# Shaping a minibinder against a Mycolicibacterium anti-sigma factor antagonist

A phenylalanine presents its ring from a helix of the target, an anti-sigma factor antagonist from Mycolicibacterium. The same helix carries a histidine and several charged side chains, and a second helix and its following loop extend the site.

Target sequence: MTTLSAPELPIPMALPHSGLASPPWVGHAARFTGRVLRSSVAVISAEGDIDASNADALTEYTLGRVNGCRGLVLDLGDLNFFSADGFSALHRISVNCARFGTGWAIVPGSAASRVLRICDPQDSLPLADTVEAALRKLTASSPEPG

Starting minibinder, 94 residues long: SEEEDAEILREAIEAFARRAKEDFSSPRFMKMFIRIMRRLVESLSPESRERFEKELDKLEEALDKGDAREIVEPVIEAARAIIRAYDEERRRRQ

The predicted pose of the binder on its target:
Amino acid sequence: MTTLSAPELPIPMALPHSGLASPPWVGHAARFTGRVLRSSVAVISAEGDIDASNADALTEYTLGRVNGCRGLVLDLGDLNFFSADGFSALHRISVNCARFGTGWAIVPGSAASRVLRICDPQDSLPLADTVEAALRKLTASSPEPG
Amino acid sequence: SEEEDAEILREAIEAFARRAKEDFSSPRFMKMFIRIMRRLVESLSPESRERFEKELDKLEEALDKGDAREIVEPVIEAARAIIRAYDEERRRRQ
Repeated sequence: MTTLSAPELPIPMALPHSGLASPPWVGHAARFTGRVLRSSVAVISAEGDIDASNADALTEYTLGRVNGCRGLVLDLGDLNFFSADGFSALHRISVNCARFGTGWAIVPGSAASRVLRICDPQDSLPLADTVEAALRKLTASSPEPG
Repeated sequence: SEEEDAEILREAIEAFARRAKEDFSSPRFMKMFIRIMRRLVESLSPESRERFEKELDKLEEALDKGDAREIVEPVIEAARAIIRAYDEERRRRQ
């Protein structure tokens, strides 16, 4: 498996062996990992701290792995800190998921939940309590009928 | 606390402003940007609230009628003005 070494990473076009973990993104304060399930749902996980130094990287890592996928689960459950820059990144991801017809859900964890409660009290972002709940939500919804 | 929440809202407005010029001319993004500005405006003096609420109403109306890209600069300018008012009013309370 090729180690990721640049912000604009090549993504394998063939999904059948995508049950394997994607190469991680590792920064000073945070680490992003991802895998694409056989159902063609990307599960992206972040651990550490999300702030201005890495929020763009989270967005780019996530969007680089959802191309060609049916769905996205963004698991933020292991974060220790989540800033307003992280909140802005979630909305950038939201805009792009809507553009591509990709259903998605966020498992926010305690750090992101605090910021979301303050900044998004109307629950405009699609939240789930666990990765399992997120996956179930994605299989229950179909935006195709329009 | 309300003070901590307002600071988080202030930081969110700055984060949205940094991205508004690049790829975020989407109506969805701009509506959320205006929403978080309204939230911070609630922490301002009554005079500032009245002034900024009127400005945000005009921006949201323009967004609903037209091309989000045409209002990006006005929205960024409103965000800067709201942040300046918030910072000045907080400083006076110290």

All structures and binding effects here come from computation, not from experiment.

How do the two proteins meet at the start? On the binder's first helix, Asp5, Ile8 and Leu9 gather around the target's Ile118, and Phe16 lies against the target's Phe87, Ser88 and His91. Binder residues Glu4, Arg18, Arg19 and Asp23 form salt bridges with target residues Arg114, Asp85, Asp56 and Arg92, respectively. The binder's second helix contributes Met32, Ile36 and Arg39. Each step makes one replacement in the parent, meaning the best design so far, and is judged against it.

## Step 1: M32W

What happens when M32W puts a large aromatic side chain on the binder's second helix? The variant is expected to be a weaker binder, so the parent stays. Trp32 lies against the target's Phe87 and His91, as methionine does. Elsewhere, binder Asp5 gains a salt bridge to target Arg117, but binder Leu9 and Ser26 leave target Cys119 and Val95. The rigid ring probably fits only by shifting the rest of the interface.

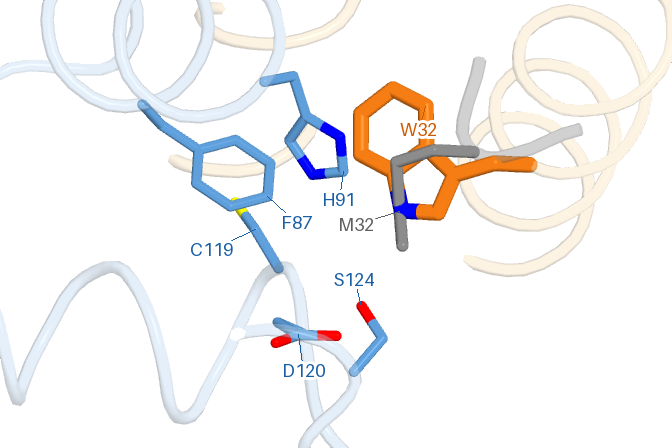
M32W, with the old side chain in gray, the new one in orange, and target residues Phe87, His91, Cys119, Asp120 and Ser124 in blue. Throughout, dashed lines are the polar contacts of just the one model drawn; the text counts only contacts that most of the models share.

## Step 2: R35Q

Does it matter if R35Q removes a charge one turn farther along? Predicted binding is about the same, and the replacement is not kept. The binder's Arg35 only grazes Gln122 and Ser124 in the target's loop, and glutamine finds no lasting partner. There seems to be little to lose here in this parent.

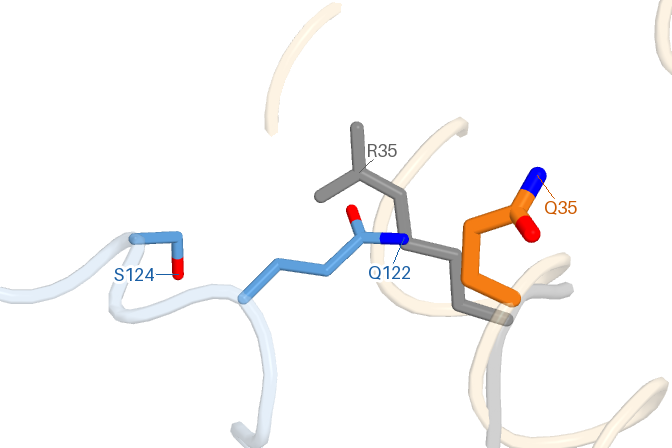
R35Q beside the target's Gln122 and Ser124.

## Step 3: F29Q

What does F29Q do by trading a ring for an amide on the second helix? The result is expected to be a comparable binder, and the parent stands. Phe29 skims the target's Ser88, His91 and Val95. Glutamine settles against Val95, while the binder's Ser26 loses its contact with that same valine, so the two changes may simply cancel.

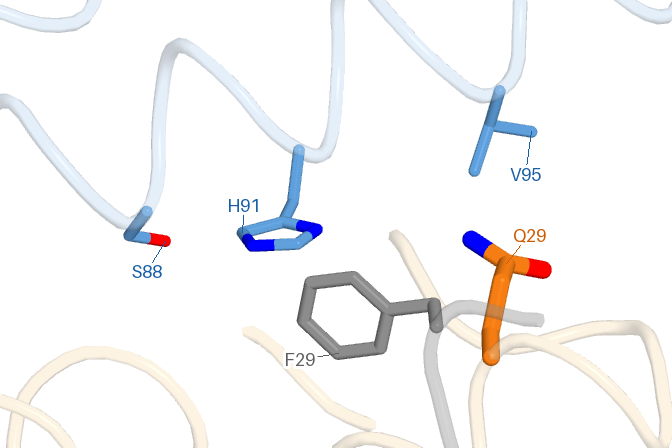
F29Q with target residues Ser88, His91 and Val95.

## Step 4: R39W

How does the second helix take to a tryptophan through R39W? A weaker binder is expected, and the replacement is dropped. Arg39 donates a hydrogen bond to the backbone of the target's Ile118, whereas tryptophan rests on the target's Cys119 and Pro121. Binder Asp23 also loses its salt bridge to target Arg92, and binder Ser26 leaves target Val95. These distant losses suggest that the bulky ring disturbs how the binder sits.

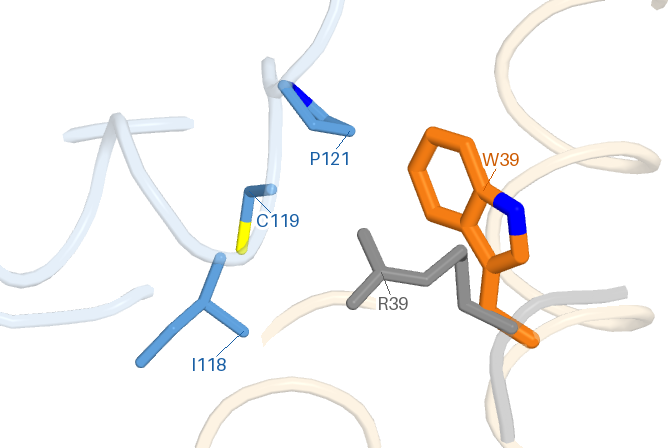
R39W near the target's Ile118, Cys119 and Pro121.

## Step 5: R39Q

And if R39Q puts a neutral, polar side chain there? This design is expected to bind about as well as the parent, which is retained. Glutamine preserves the hydrogen bond to the backbone of target Ile118 and adds contact with target Pro121. An amide can make such a bond without being charged, so the positive charge at this position appears dispensable.

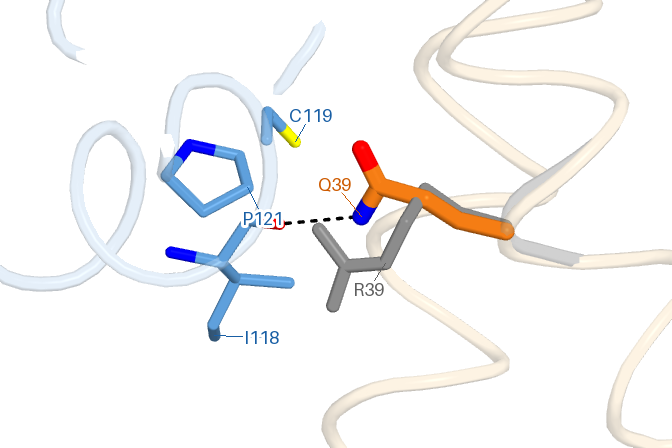
R39Q alongside target residues Ile118, Cys119 and Pro121.

## Step 6: R18Y

Over on the first helix, what follows from R18Y? The variant is expected to be a far weaker binder and is set aside. In the parent, Arg18 forms a salt bridge with the target's Asp85, which uncharged tyrosine cannot reproduce. The variant cannot be placed reliably on the target, so the lost charge pair is a plausible cause, but what the ring itself does is unknown.

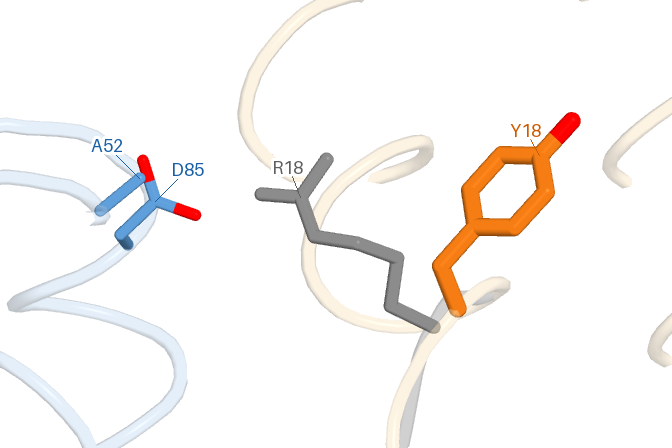
R18Y with the target's Ala52 and Asp85.

## Step 7: R18E

What about reversing that charge with R18E? This is expected to be a weaker binder, so Arg18 remains. Glutamate makes no stable contact with the target, and binder Ser26 and Met32 lose target Val95 and Phe87, respectively. Both replacements at position 18 remove the positive partner of target Asp85, which suggests that the salt bridge matters. The contacts do not explain why tyrosine costs more than glutamate.

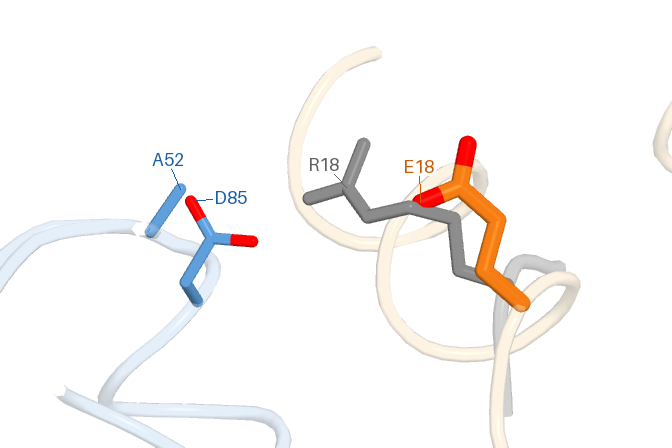
R18E near target residues Ala52 and Asp85.

## Step 8: A12E

How does the design respond when A12E lengthens a small side chain on the first helix? It is expected to be a much weaker binder, and alanine stays. Ala12 sits in faint contact with the target's Ala84, Phe87 and Cys119, and with glutamate no dependable bound arrangement emerges. Those neighbors are largely nonpolar, so the likely trouble is a charge pushed into a spot with little room and little water.

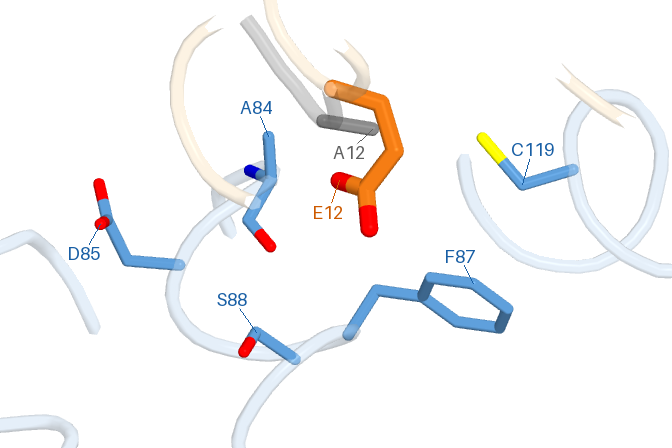
A12E among the target's Ala84, Asp85, Phe87, Ser88 and Cys119.

## Step 9: F24L

What does F24L do in the loop between the binder's first two helices? The prediction is essentially unchanged, and the parent keeps its place. Neither phenylalanine nor leucine holds a contact with the target from here. The binder's Phe29 does come to rest on target His91, but with no evident benefit.

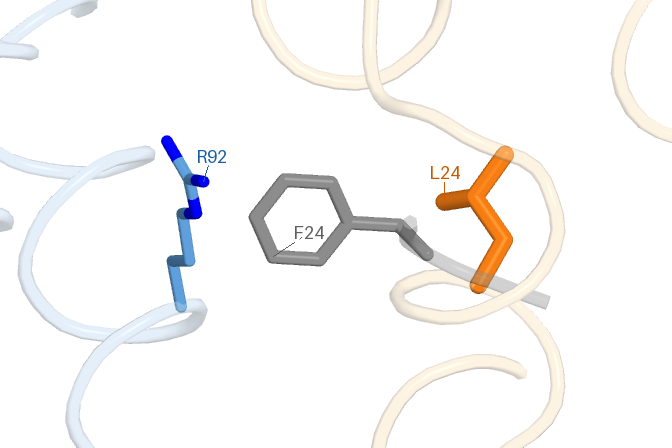
F24L shown with the target's Arg92.

## Step 10: L9F

What of the opposite exchange, L9F, on the first helix? A far weaker binder is expected, and leucine is retained. Leu9 fits against both Ile118 and Cys119 of the target, while phenylalanine keeps only Ile118. Binder Arg39 also loses its hydrogen bond to the Ile118 backbone, and binder Ser26 comes off target Val95. Both side chains are hydrophobic, so size and shape are the probable issue: a broad, flat ring may not sit where branched leucine does.

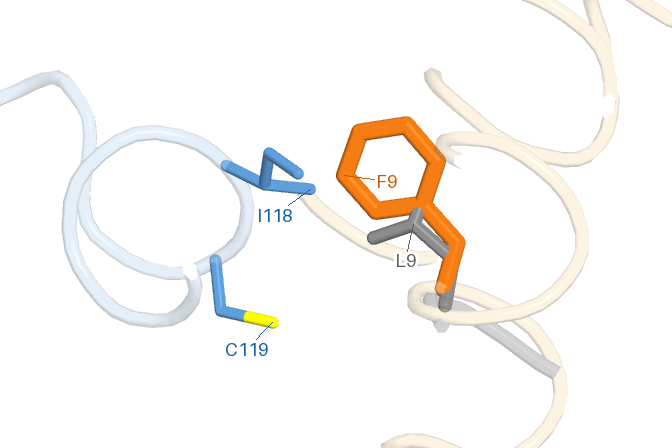
L9F against target residues Ile118 and Cys119.

## Step 11: M32L

Can leucine stand in for methionine through M32L? The variant is expected to be a weaker binder and goes no further. Met32 leans on the target's Phe87 and His91, but leucine only brushes Phe87 and Cys119. The salt bridge from binder Asp23 to target Arg92 disappears too. Leucine has a similar volume, yet it is shorter and branched, and it seems to lack the necessary reach.

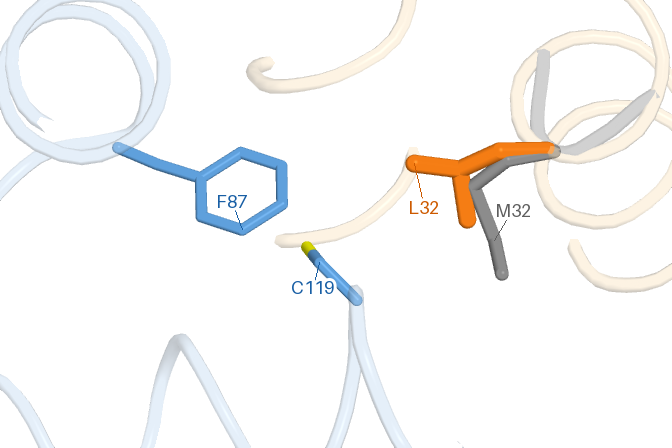
M32L near the target's Phe87 and Cys119, with the old binder superimposed on the new pose.

## Step 12: R19G

What if R19G removes a side chain from the first helix altogether? Binding is predicted to stay about level, and the parent is unchanged. Arg19 pairs with the target's Asp56 but also lies near the target's positive Arg92, so glycine, which contacts neither, may shed an attraction and a repulsion together. Elsewhere, binder Phe29 gains target Val95, while binder Glu4 and Met32 lose their contacts with target Arg114 and Phe87.

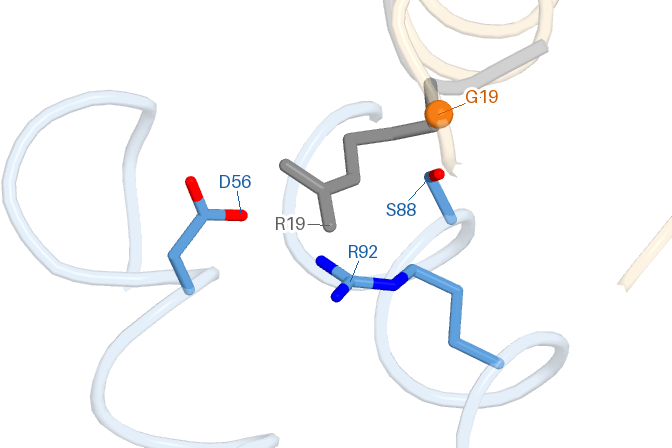
R19G with target residues Asp56, Ser88 and Arg92.

## Step 13: D5I

How does D5I fare, turning an acidic position early in the first helix hydrophobic? It is expected to give a weaker binder, so aspartate stays. Either side chain rests on the target's Ile118. With isoleucine, however, binder Glu4 loses its salt bridge to target Arg114, and binder Leu9 and Ser26 part from target Cys119 and Val95. Branching close to the backbone may nudge the helix away from these partners.

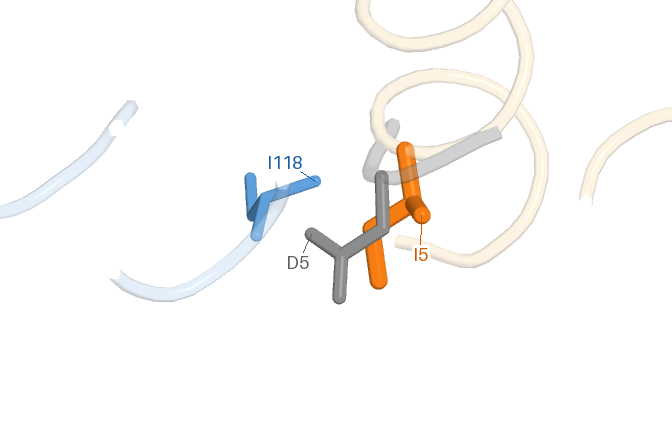
D5I next to the target's Ile118.

## Step 14: I36V

Does trimming one carbon from the second helix with I36V register? The design is expected to be a similar binder and is not adopted. Valine still reaches the target's Phe87, as isoleucine does. Binder Asp5 gains a salt bridge to target Arg114 as binder Asp23 loses one to target Arg92, perhaps an even trade.

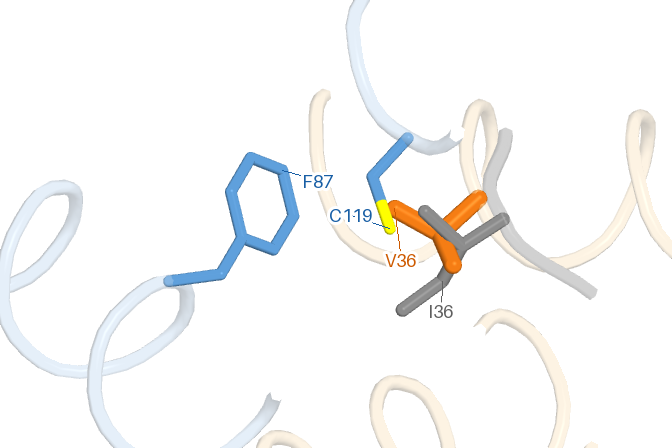
I36V beside target residues Phe87 and Cys119.

## Step 15: M32R

What does a long, charged side chain do when M32R introduces it? The expectation is a weaker binder, and Met32 remains. Arginine lies on the target's His91 and hydrogen bonds to both His91 and Ser94, and binder Phe29 gains target Val95. However, methionine's contact with target Phe87 is gone, and the new bonds may not repay the cost of partly burying a charge. Taken with tryptophan and leucine, this points to a preference for a slender, flexible, nonpolar chain.

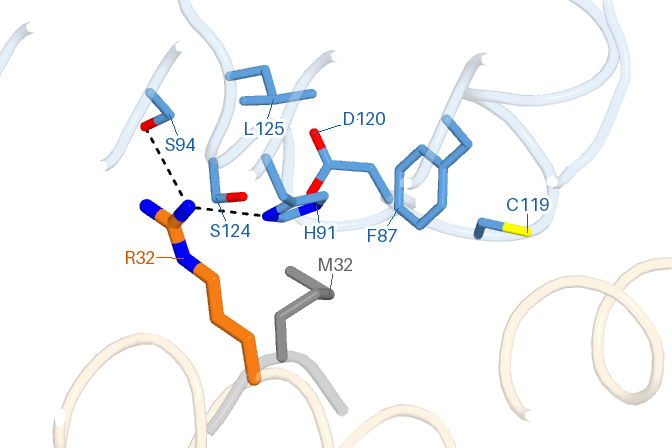
M32R amid the target's Phe87, His91, Ser94, Cys119, Asp120, Ser124 and Leu125.

## Step 16: F29H

What comes of exchanging one ring for another with F29H? This design is expected to be a stronger binder, and it becomes the parent. Where Phe29 makes only glancing contact with the target's Ser88, His91 and Val95, histidine both presses against His91 and hydrogen bonds to it. Glutamine is polar too, yet brings no predicted gain here, so the advantage probably lies in combining a compact ring with nitrogens able to form hydrogen bonds.

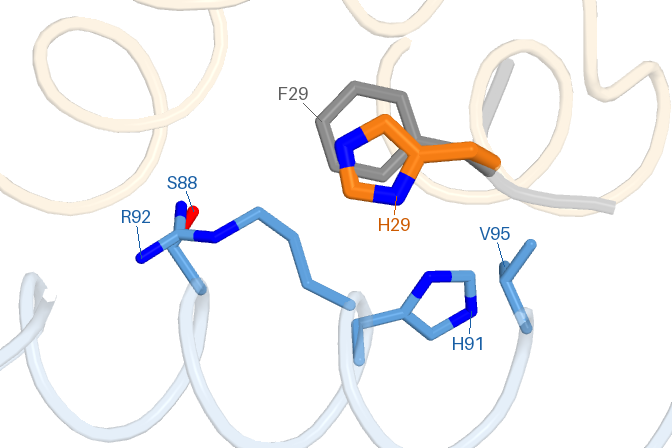
F29H with the target's Ser88, His91, Arg92 and Val95.

## Step 17: F16M

With His29 in place, what does F16M do on the first helix? A stronger binder is expected, and this replacement is carried forward as well. Methionine touches the same target residues as phenylalanine: Phe87, Ser88 and His91. The new contacts arise on the binder's second helix, where His29 now meets and hydrogen bonds to target Ser94, and Met32 reaches target Asp120. A slimmer, more pliable side chain may let its neighbors settle closer.

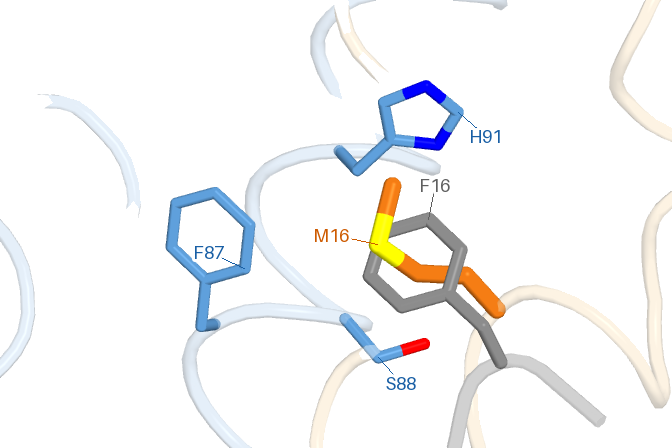
F16M against target residues Phe87, Ser88 and His91.

## Step 18: R39L

How does this parent respond to a nonpolar side chain introduced by R39L? It is expected to be about as strong a binder as before, so Arg39 is kept. Leucine rests on target Pro121 and gives up the hydrogen bond to the backbone of target Ile118, while binder Met32 loses target Asp120. That bond therefore looks replaceable, which makes bulk the likelier reason for tryptophan's poorer showing here.

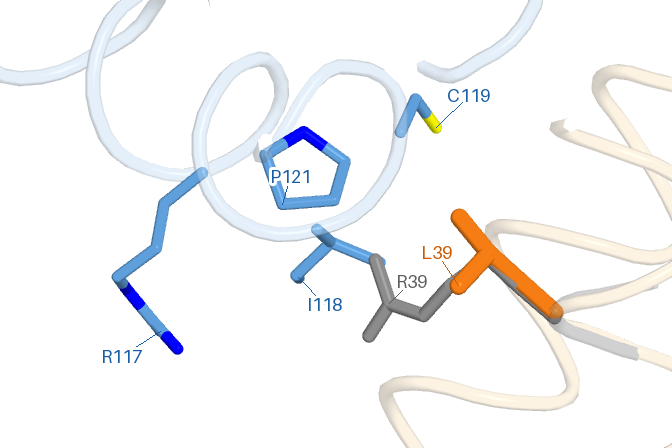
R39L near the target's Arg117, Ile118, Cys119 and Pro121.

## What does this target want from a binder?

The best design overall carries F16M/F29H and is expected to be a far stronger binder than the starting design.

Its sequence: SEEEDAEILREAIEAMARRAKEDFSSPRHMKMFIRIMRRLVESLSPESRERFEKELDKLEEALDKGDAREIVEPVIEAARAIIRAYDEERRRRQ

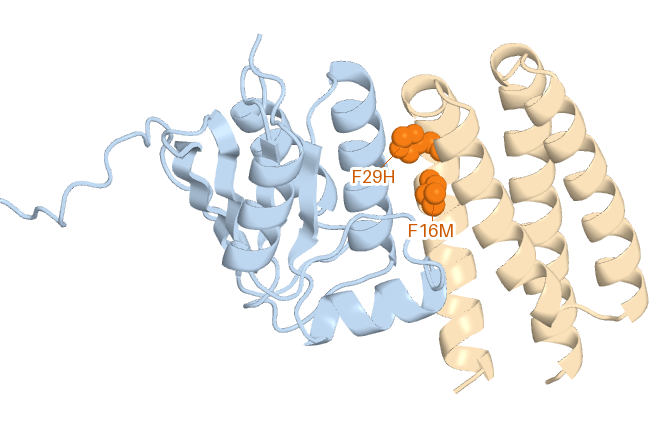
The whole final complex, with the target in pale blue, the binder in pale orange and the F16M/F29H side chains as orange spheres.

At the center, the predictions favor flexible, nonpolar side chains against the target's Phe87 and His91. Methionine is preferred at binder positions 16 and 32, and either isoleucine or valine serves at 36. Beside them, position 29 does best with histidine, which in the final design contacts the target's His91, Ser94 and Val95 and hydrogen bonds to Ser94.

Along the binder's first helix, they favor Leu9 against target Ile118 and Cys119, a small Ala12, and Arg18 paired with target Asp85. Binder positions 19, 24 and 35 tolerate the replacements tried, although Arg35 hydrogen bonds to target Gln122 and Ser124 in the final design and is not retested there. Position 39 accepts arginine, glutamine or leucine.

What should be avoided? The largest predicted losses come from phenylalanine at binder position 9, glutamate at 12 and tyrosine at 18. The predictions also disfavor isoleucine at 5, a reversed charge at 18, tryptophan at 39, and a bulky, branched or charged side chain at 32. Across this site, they reward a well-fitting shape over added hydrophobic bulk.